Substitutions in a nanobody designed against MJ1419

The target was the archaeal UPF0147 protein MJ1419.

Target sequence: MVFGSAASEKTPEEILKGVALMLDEIINDTTVPRNIRAAAEKAKEAVLKEGEEPIVRSATAIHILDEISNDPNMPLHTRTQIWSIVSELERVK

Starting nanobody, numbered sequentially along the chain: QLQLVESGGGLVQAGGSMRLSCAASRNVVDWVMGWHRQAPGKQRELVAKIYETVIDYADSVKGRFTISRDNTKNTVYLQMNSLKVEDTAVYYCAAMSFDRIRKYWGQGTQVTVSS

Modelled complex:
């Protein structure tokens, strides 16, 4: 068989749990300024908030990251991490 | 407000090479640029991303693919060498700004690797 069906689709919860792990990479990176690591912590809290709809959790996380996105002290590698985080968050419907 | 136009896709034999280009409609020098791909029946996956000197690749393409950019042309490239049938997919260019987080996608270009 060349193709499977939709066997590799992630659920919103699986996506959000994966994003939490990606945010941990920022949170635990001592080369990242404290205000940016704090924003990543808040974004993680948003993606894991029980009782909220996944799309709201995703939108809240993007908003939190957007508040620090143009910080001139953000490391180059953190920008590429945020790129991947946002890519995953946009998959949540 | 941003258009991304991919080019360079097509049919290639396994073991061959292909170069994809993605031209941006405006200045993207401060943007993260990258490539994703989606094979039939699979979810879209990261291939490569670049921001200034920071480059990341998916494990499945490391050593075979090279991402680069030409800021004077607002263009990002993906050089694909040692192609495998499993590399067959629609390849999408993506760009993300940081003034306000916004991600833009191209329409995609088909890459087909035949054995």
């Amino acid at each position: 068989m060349v193709f499977g069906s939709a066997a590799s689709e992630k659920t919103p919860e699986e996506i959000l749990k994966g994003v939490a792990l990606m945010l941990d990479e920022i949170i635990n990176d001592t080369t990242v300024p404290r205000n940016i690591r704090a924003a990543a912590e808040k974004a993680k809290e948003a993606v894991l908030k029980e009782g909220e709809e996944p799309i709201v959790r995703s939108a809240t996380a993007i908003h939190i990251l957007d508040e620090i996105s143009n910080d001139p002290n953000m490391p180059l590698h953190t920008r590429t991490q945020i790129w991947s985080i946002v890519s995953e968050l946009e998959r949540v419907k | 407000q941003l258009q991304l136009v991919e080019s360079g896709g097509g049919l290639v034999q396994a073991g061959g090479s292909m170069r994809l280009s993605c031209a941006a409609s405006r200045n993207v020098v401060d943007w993260v640029m990258g490539w994703h791909r989606q094979a039939p029946g699979k979810q879209r996956e990261l291939v490569a991303k670049i921001y200034e000197t920071v480059i990341d690749y998916a494990d499945s393409v490391k050593g075979r693919f090279t991402i680069s950019r030409d800021n004077t042309k607002n263009t990002v490239y993906l050089q694909m060498n040692s192609l495998k049938v499993e590399d067959t997919a629609v390849y999408y260019c993506a760009a993300m700004s940081f003034d306000r987080i916004r991600k833009y996608w191209g329409q995609g270009t088909q890459v087909t690797v035949s054995s």

All structures and effects on binding were computed predictions rather than measurements.

Versus the starting design, which served as the first reference, D56->L was predicted to bind far worse. In the binder's CDR2, D56 had formed a hydrogen bond to target T80. A leucine side chain cannot make that bond, which may explain the loss, although the new complex could not be modelled reliably.

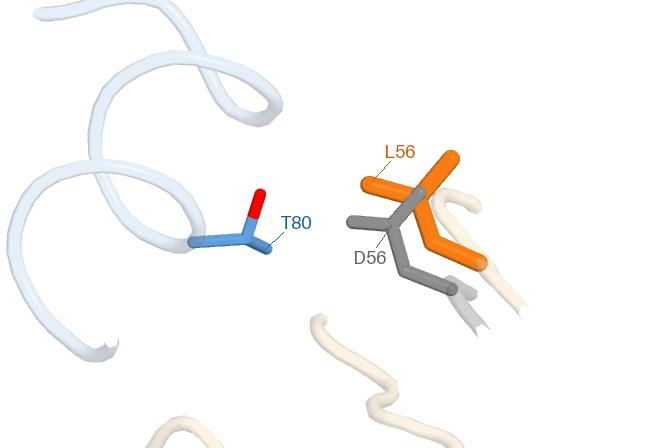
D56->L beside target T80, with the old side chain gray, the new one orange and the target blue. Throughout, dashed lines are the polar contacts of just the one model drawn; the discussion ignores those that don't recur across predictions.

G34->E in CDR1 with F98->Y in CDR3 was expected to weaken the complex greatly. Binder G34 had only grazed target W83, while F98 had rested against target S69, M74, R79 and I82, its backbone hydrogen-bonded to S69. No dependable arrangement emerged for this candidate. A charge beside the tryptophan or an added hydroxyl on the phenyl ring could each have been responsible.

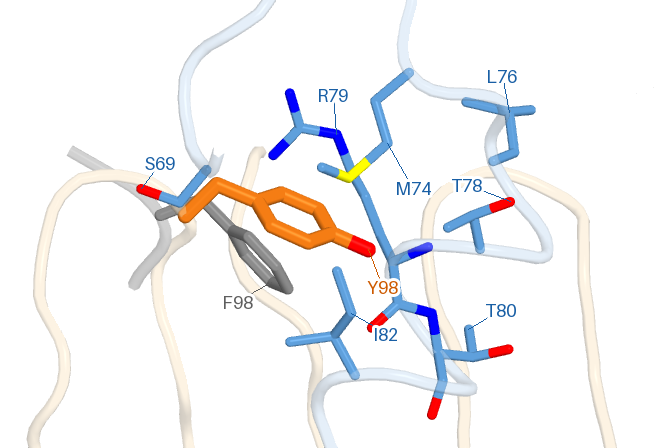
F98->Y laid onto the earlier design's pose, near target S69, M74, R79 and I82.

V32->W with I101->V likely made the nanobody a far looser binder than the reference. In CDR1, V32 had touched target R79, T80 and W83. In CDR3, I101 had lain against target L65, D66, S69 and V86. The new contacts were uncertain, so crowding by tryptophan and lost packing from the shorter valine both remained possible causes.

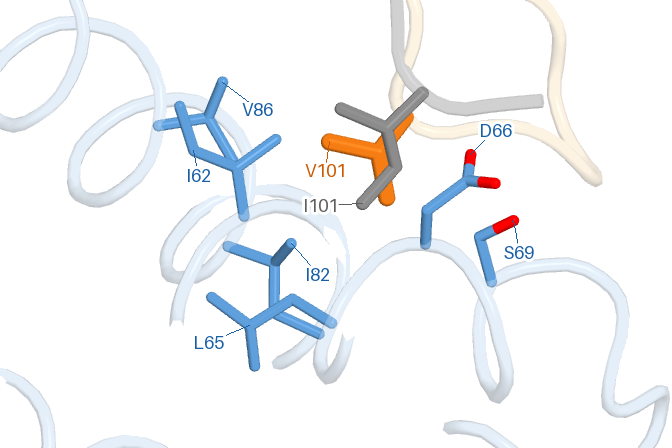
I101->V among target L65, D66, S69 and V86.

For G34->V alone, predicted binding worsened. The candidate could not be placed on the target with confidence, but glycine has no side chain, and a branched valine plausibly took up space needed by target W83.

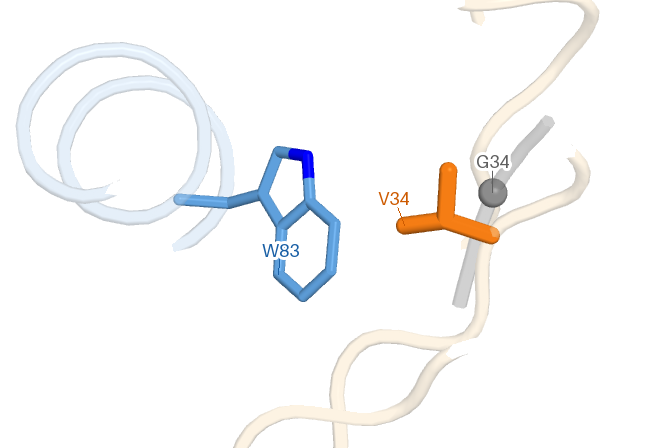
G34->V beside target W83.

A95->V with I101->L, both in CDR3, likely left complex formation about unaffected. Binder position 95 made only glancing contact with target W83 before and after. L101 kept the isoleucine's contacts, including a backbone hydrogen bond to target D66, and also reached target I82, while framework Q43 lost its packing against target K10. Neither substitution was carried forward from this candidate.

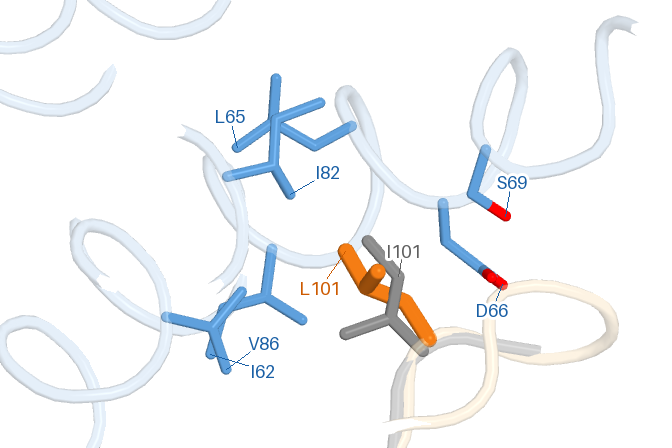
I101->L among target L65, D66, I82 and V86.

Introduced into CDR3, A94->F and A95->L gave a predicted affinity that was severely compromised. Binder A94 had sat against target W83, with A95 at the fringe of that contact. Two much larger side chains may have crowded the tryptophan or distorted the base of the loop, but there was no trustworthy structure to decide.

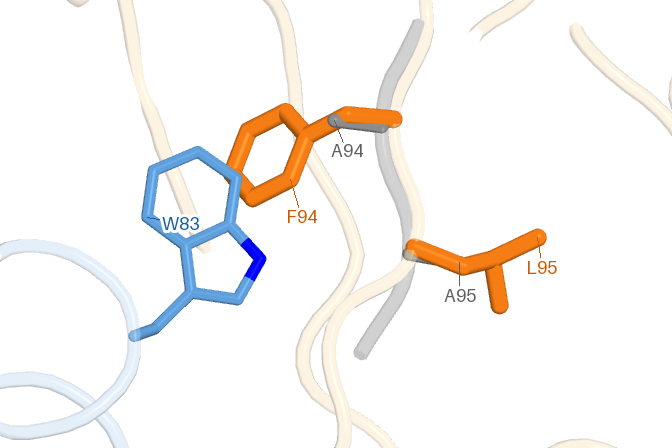
A94->F and A95->L laid onto the earlier design's pose, beside target W83.

Compared with the reference, V32->I with D99->E was predicted to bind worse. Isoleucine added bulk where binder V32 had met target R79, T80 and W83. Glutamate lengthened a CDR3 residue that had only brushed target S69 and N70. With the resulting geometry uncertain, the contacts did not explain why such conservative changes were costly.

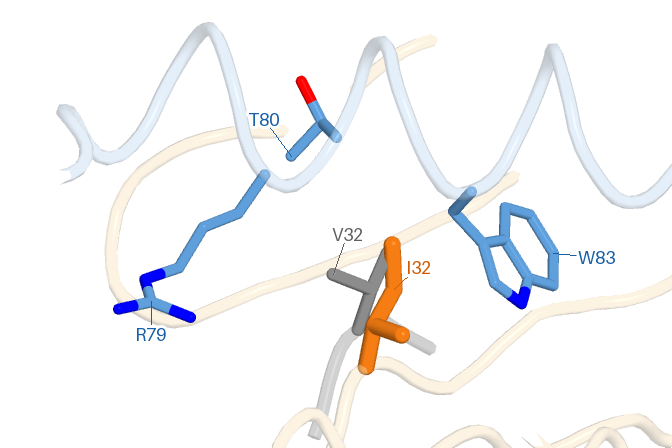
V32->I near target R79, T80 and W83.

F98->L with K103->F was expected to weaken the complex. The first substitution removed the ring that had lain against target M74, R79 and I82. The second replaced a CDR3 lysine that had touched target W83 and hydrogen-bonded to target S87. The modelled placement was unreliable, and either the lost ring or the added one might have been at fault.

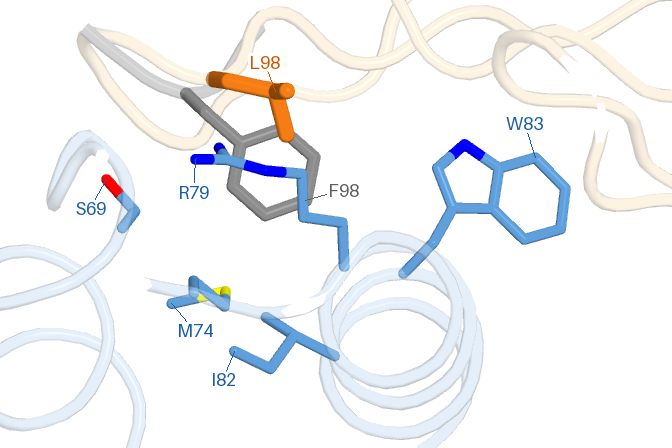
F98->L near target S69, M74, R79 and I82.

V32->I with F98->D likely made the nanobody a looser binder. Aspartate put a small charged group where the phenyl ring had met hydrophobic target M74 and I82, probably a poor exchange despite nearby target R79. No clear binding geometry was obtained, and the extra bulk at binder position 32 could also have contributed.

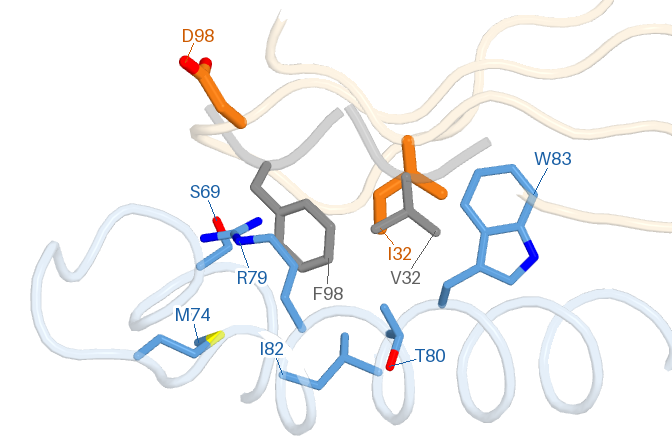
F98->D and V32->I near target M74, R79, T80, I82 and W83.

For K103->L alone, predicted binding improved. The lysine's hydrogen bond to target S87 disappeared, but leucine kept contact with target W83 and S87 and added V86 and E90. A branched nonpolar side chain apparently suited this helical surface, where covering tryptophan and valine could outweigh a polar bond. This candidate became the reference.

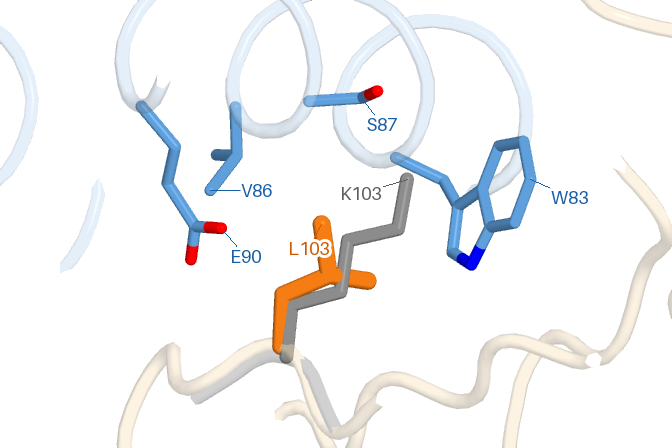
K103->L against target W83, V86, S87 and E90.

K49->M with I101->L likely disfavored complex formation. In CDR2, K49 had hydrogen-bonded to target S84 and the backbone of target T80. Methionine still touched target T80 and W83 but lost those bonds, and L101 traded target V86 for I82. Binder V32, V54 and F98 also lost contact with target R79, H77 and M74, respectively. Methionine may have offered too little in return for the bonds, though its effect was not isolated.

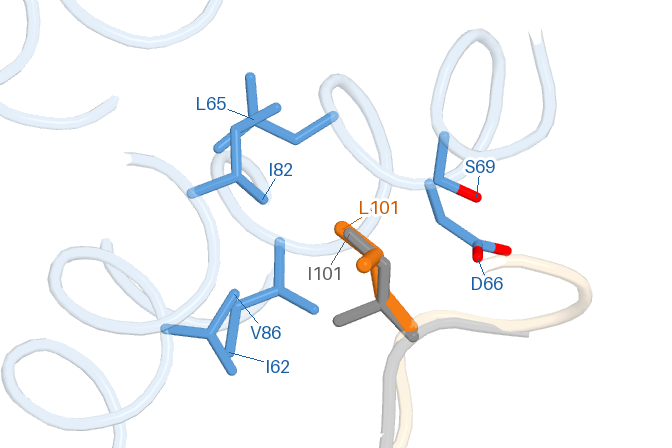
I101->L near target L65, D66, S69, I82 and V86.

Introduced together, V32->A and K49->L gave an improved predicted affinity. A32 kept only target W83, letting go of R79 and T80, and L49 lay against target T80 and W83 without the lysine's hydrogen bonds. Framework H36 switched from packing against target W83 to hydrogen-bonding with it, and binder I101 reached target I62, while binder L46 and V54 lost target W83 and H77, respectively. The smaller alanine and nonpolar leucine may jointly have let the tryptophan settle more favorably. Both joined L103 in the new reference.

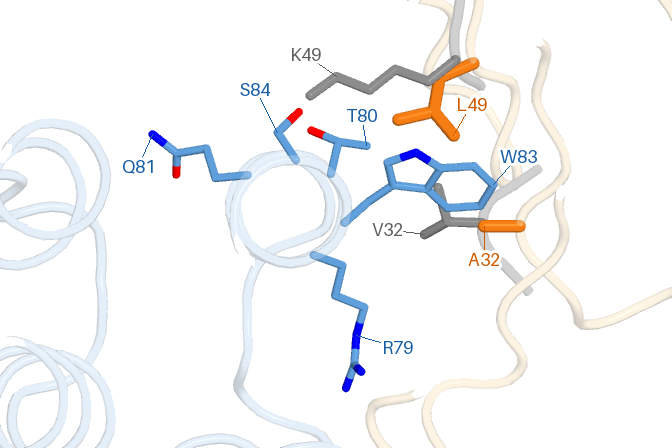
K49->L and V32->A near target R79, T80, W83 and S84.

Versus that reference, L49->M with V54->L, both in CDR2, was predicted to bind worse. M49 retained target T80 and W83, whereas L54 kept target L76 but lost T80. Binder F98 gained contact with target I82 and a backbone-to-backbone hydrogen bond with target N70, so the contacts did not readily explain the decline. The cost of ordering a flexible methionine was one possibility.

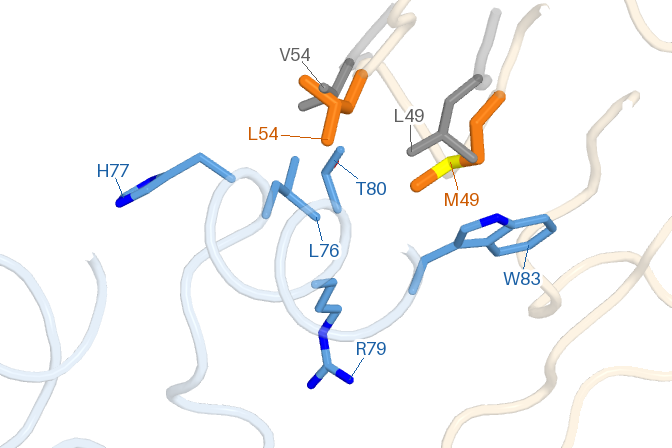
L49->M and V54->L near target L76, T80 and W83.

L49->I with I101->L was expected to strengthen the complex. I49 touched target T80 and W83 as leucine had. L101 exchanged target I62 for I82 and kept its other contacts, while binder V54 lost target T80. Since I101->L had also appeared in a neutral and an unfavorable candidate, the gain may have come from the shape of I49 or from the combination. Both substitutions entered the reference.

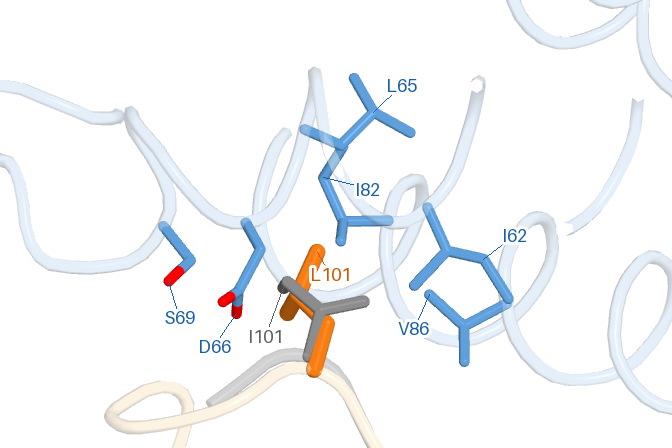
I101->L among target I62, L65, D66, I82 and V86.

G34->Y likely made the nanobody a far looser binder than the reference. Glycine had scarcely met target W83, and the tyrosine candidate yielded no reliable complex. Taken with the valine and glutamate candidates, this suggested that binder position 34 was useful for the room it left.

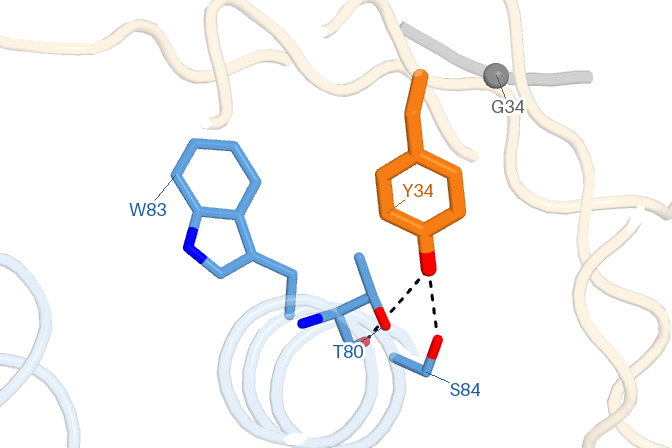
G34->Y near target T80, W83 and S84.

For A94->V with D99->T, predicted binding worsened. V94 still touched target W83, and T99, like the aspartate, only skimmed target D66, S69 and N70. In the framework, Q43 gained contact with target S8, and W105 lost a hydrogen bond to target E90. That loss or extra bulk beside target W83 may have mattered, as might the removal of the aspartate. The reference stayed unchanged.

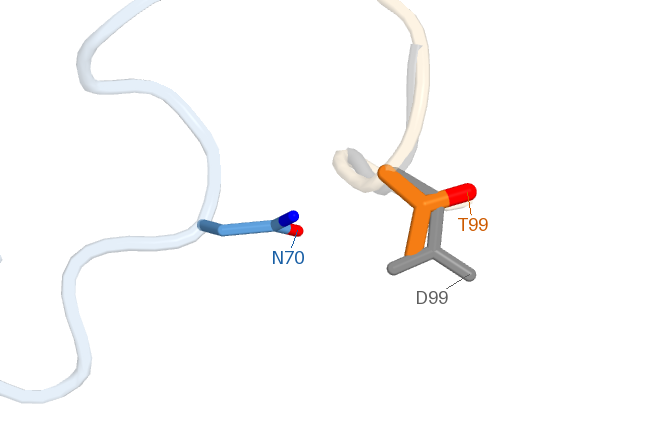
D99->T beside target N70.

The best design overall carried V32->A, K49->I, I101->L and K103->L. It was predicted to bind far better than the start, with a confidently modelled interface.

Final sequence: QLQLVESGGGLVQAGGSMRLSCAASRNVVDWAMGWHRQAPGKQRELVAIIYETVIDYADSVKGRFTISRDNTKNTVYLQMNSLKVEDTAVYYCAAMSFDRLRLYWGQGTQVTVSS

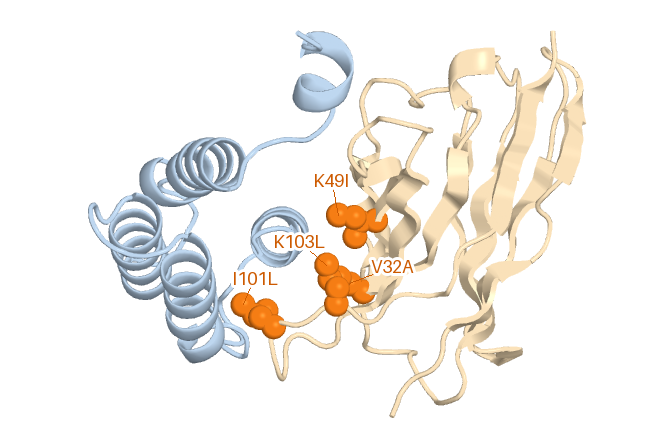
The final complex, with the target pale blue, the binder pale orange and side chains that differ from the start as orange spheres.

The predictions favored a binder that surrounded target W83 without crowding it. That meant small residues at binder A32, G34 and A94, branched nonpolar side chains at I49 and L103, packing from M96 and a hydrogen bond from H36. Nearby, they favored aromatic F98 against target R79 and I82, and aliphatic L101 against target L65, I82 and V86, with backbone hydrogen bonds to target S69 and D66, respectively. Binder Y51, E52 and V54 covered target L76, while framework Q43 and W105 hydrogen-bonded to target R91 and E90.

The clearest things to avoid, judging from predictions for single substitutions, were added bulk at binder position 34 and leucine in place of D56. Larger residues at binder positions 32 and 94, methionine at 49 and replacements of F98 or D99 were also disfavored, but each was seen only alongside another substitution.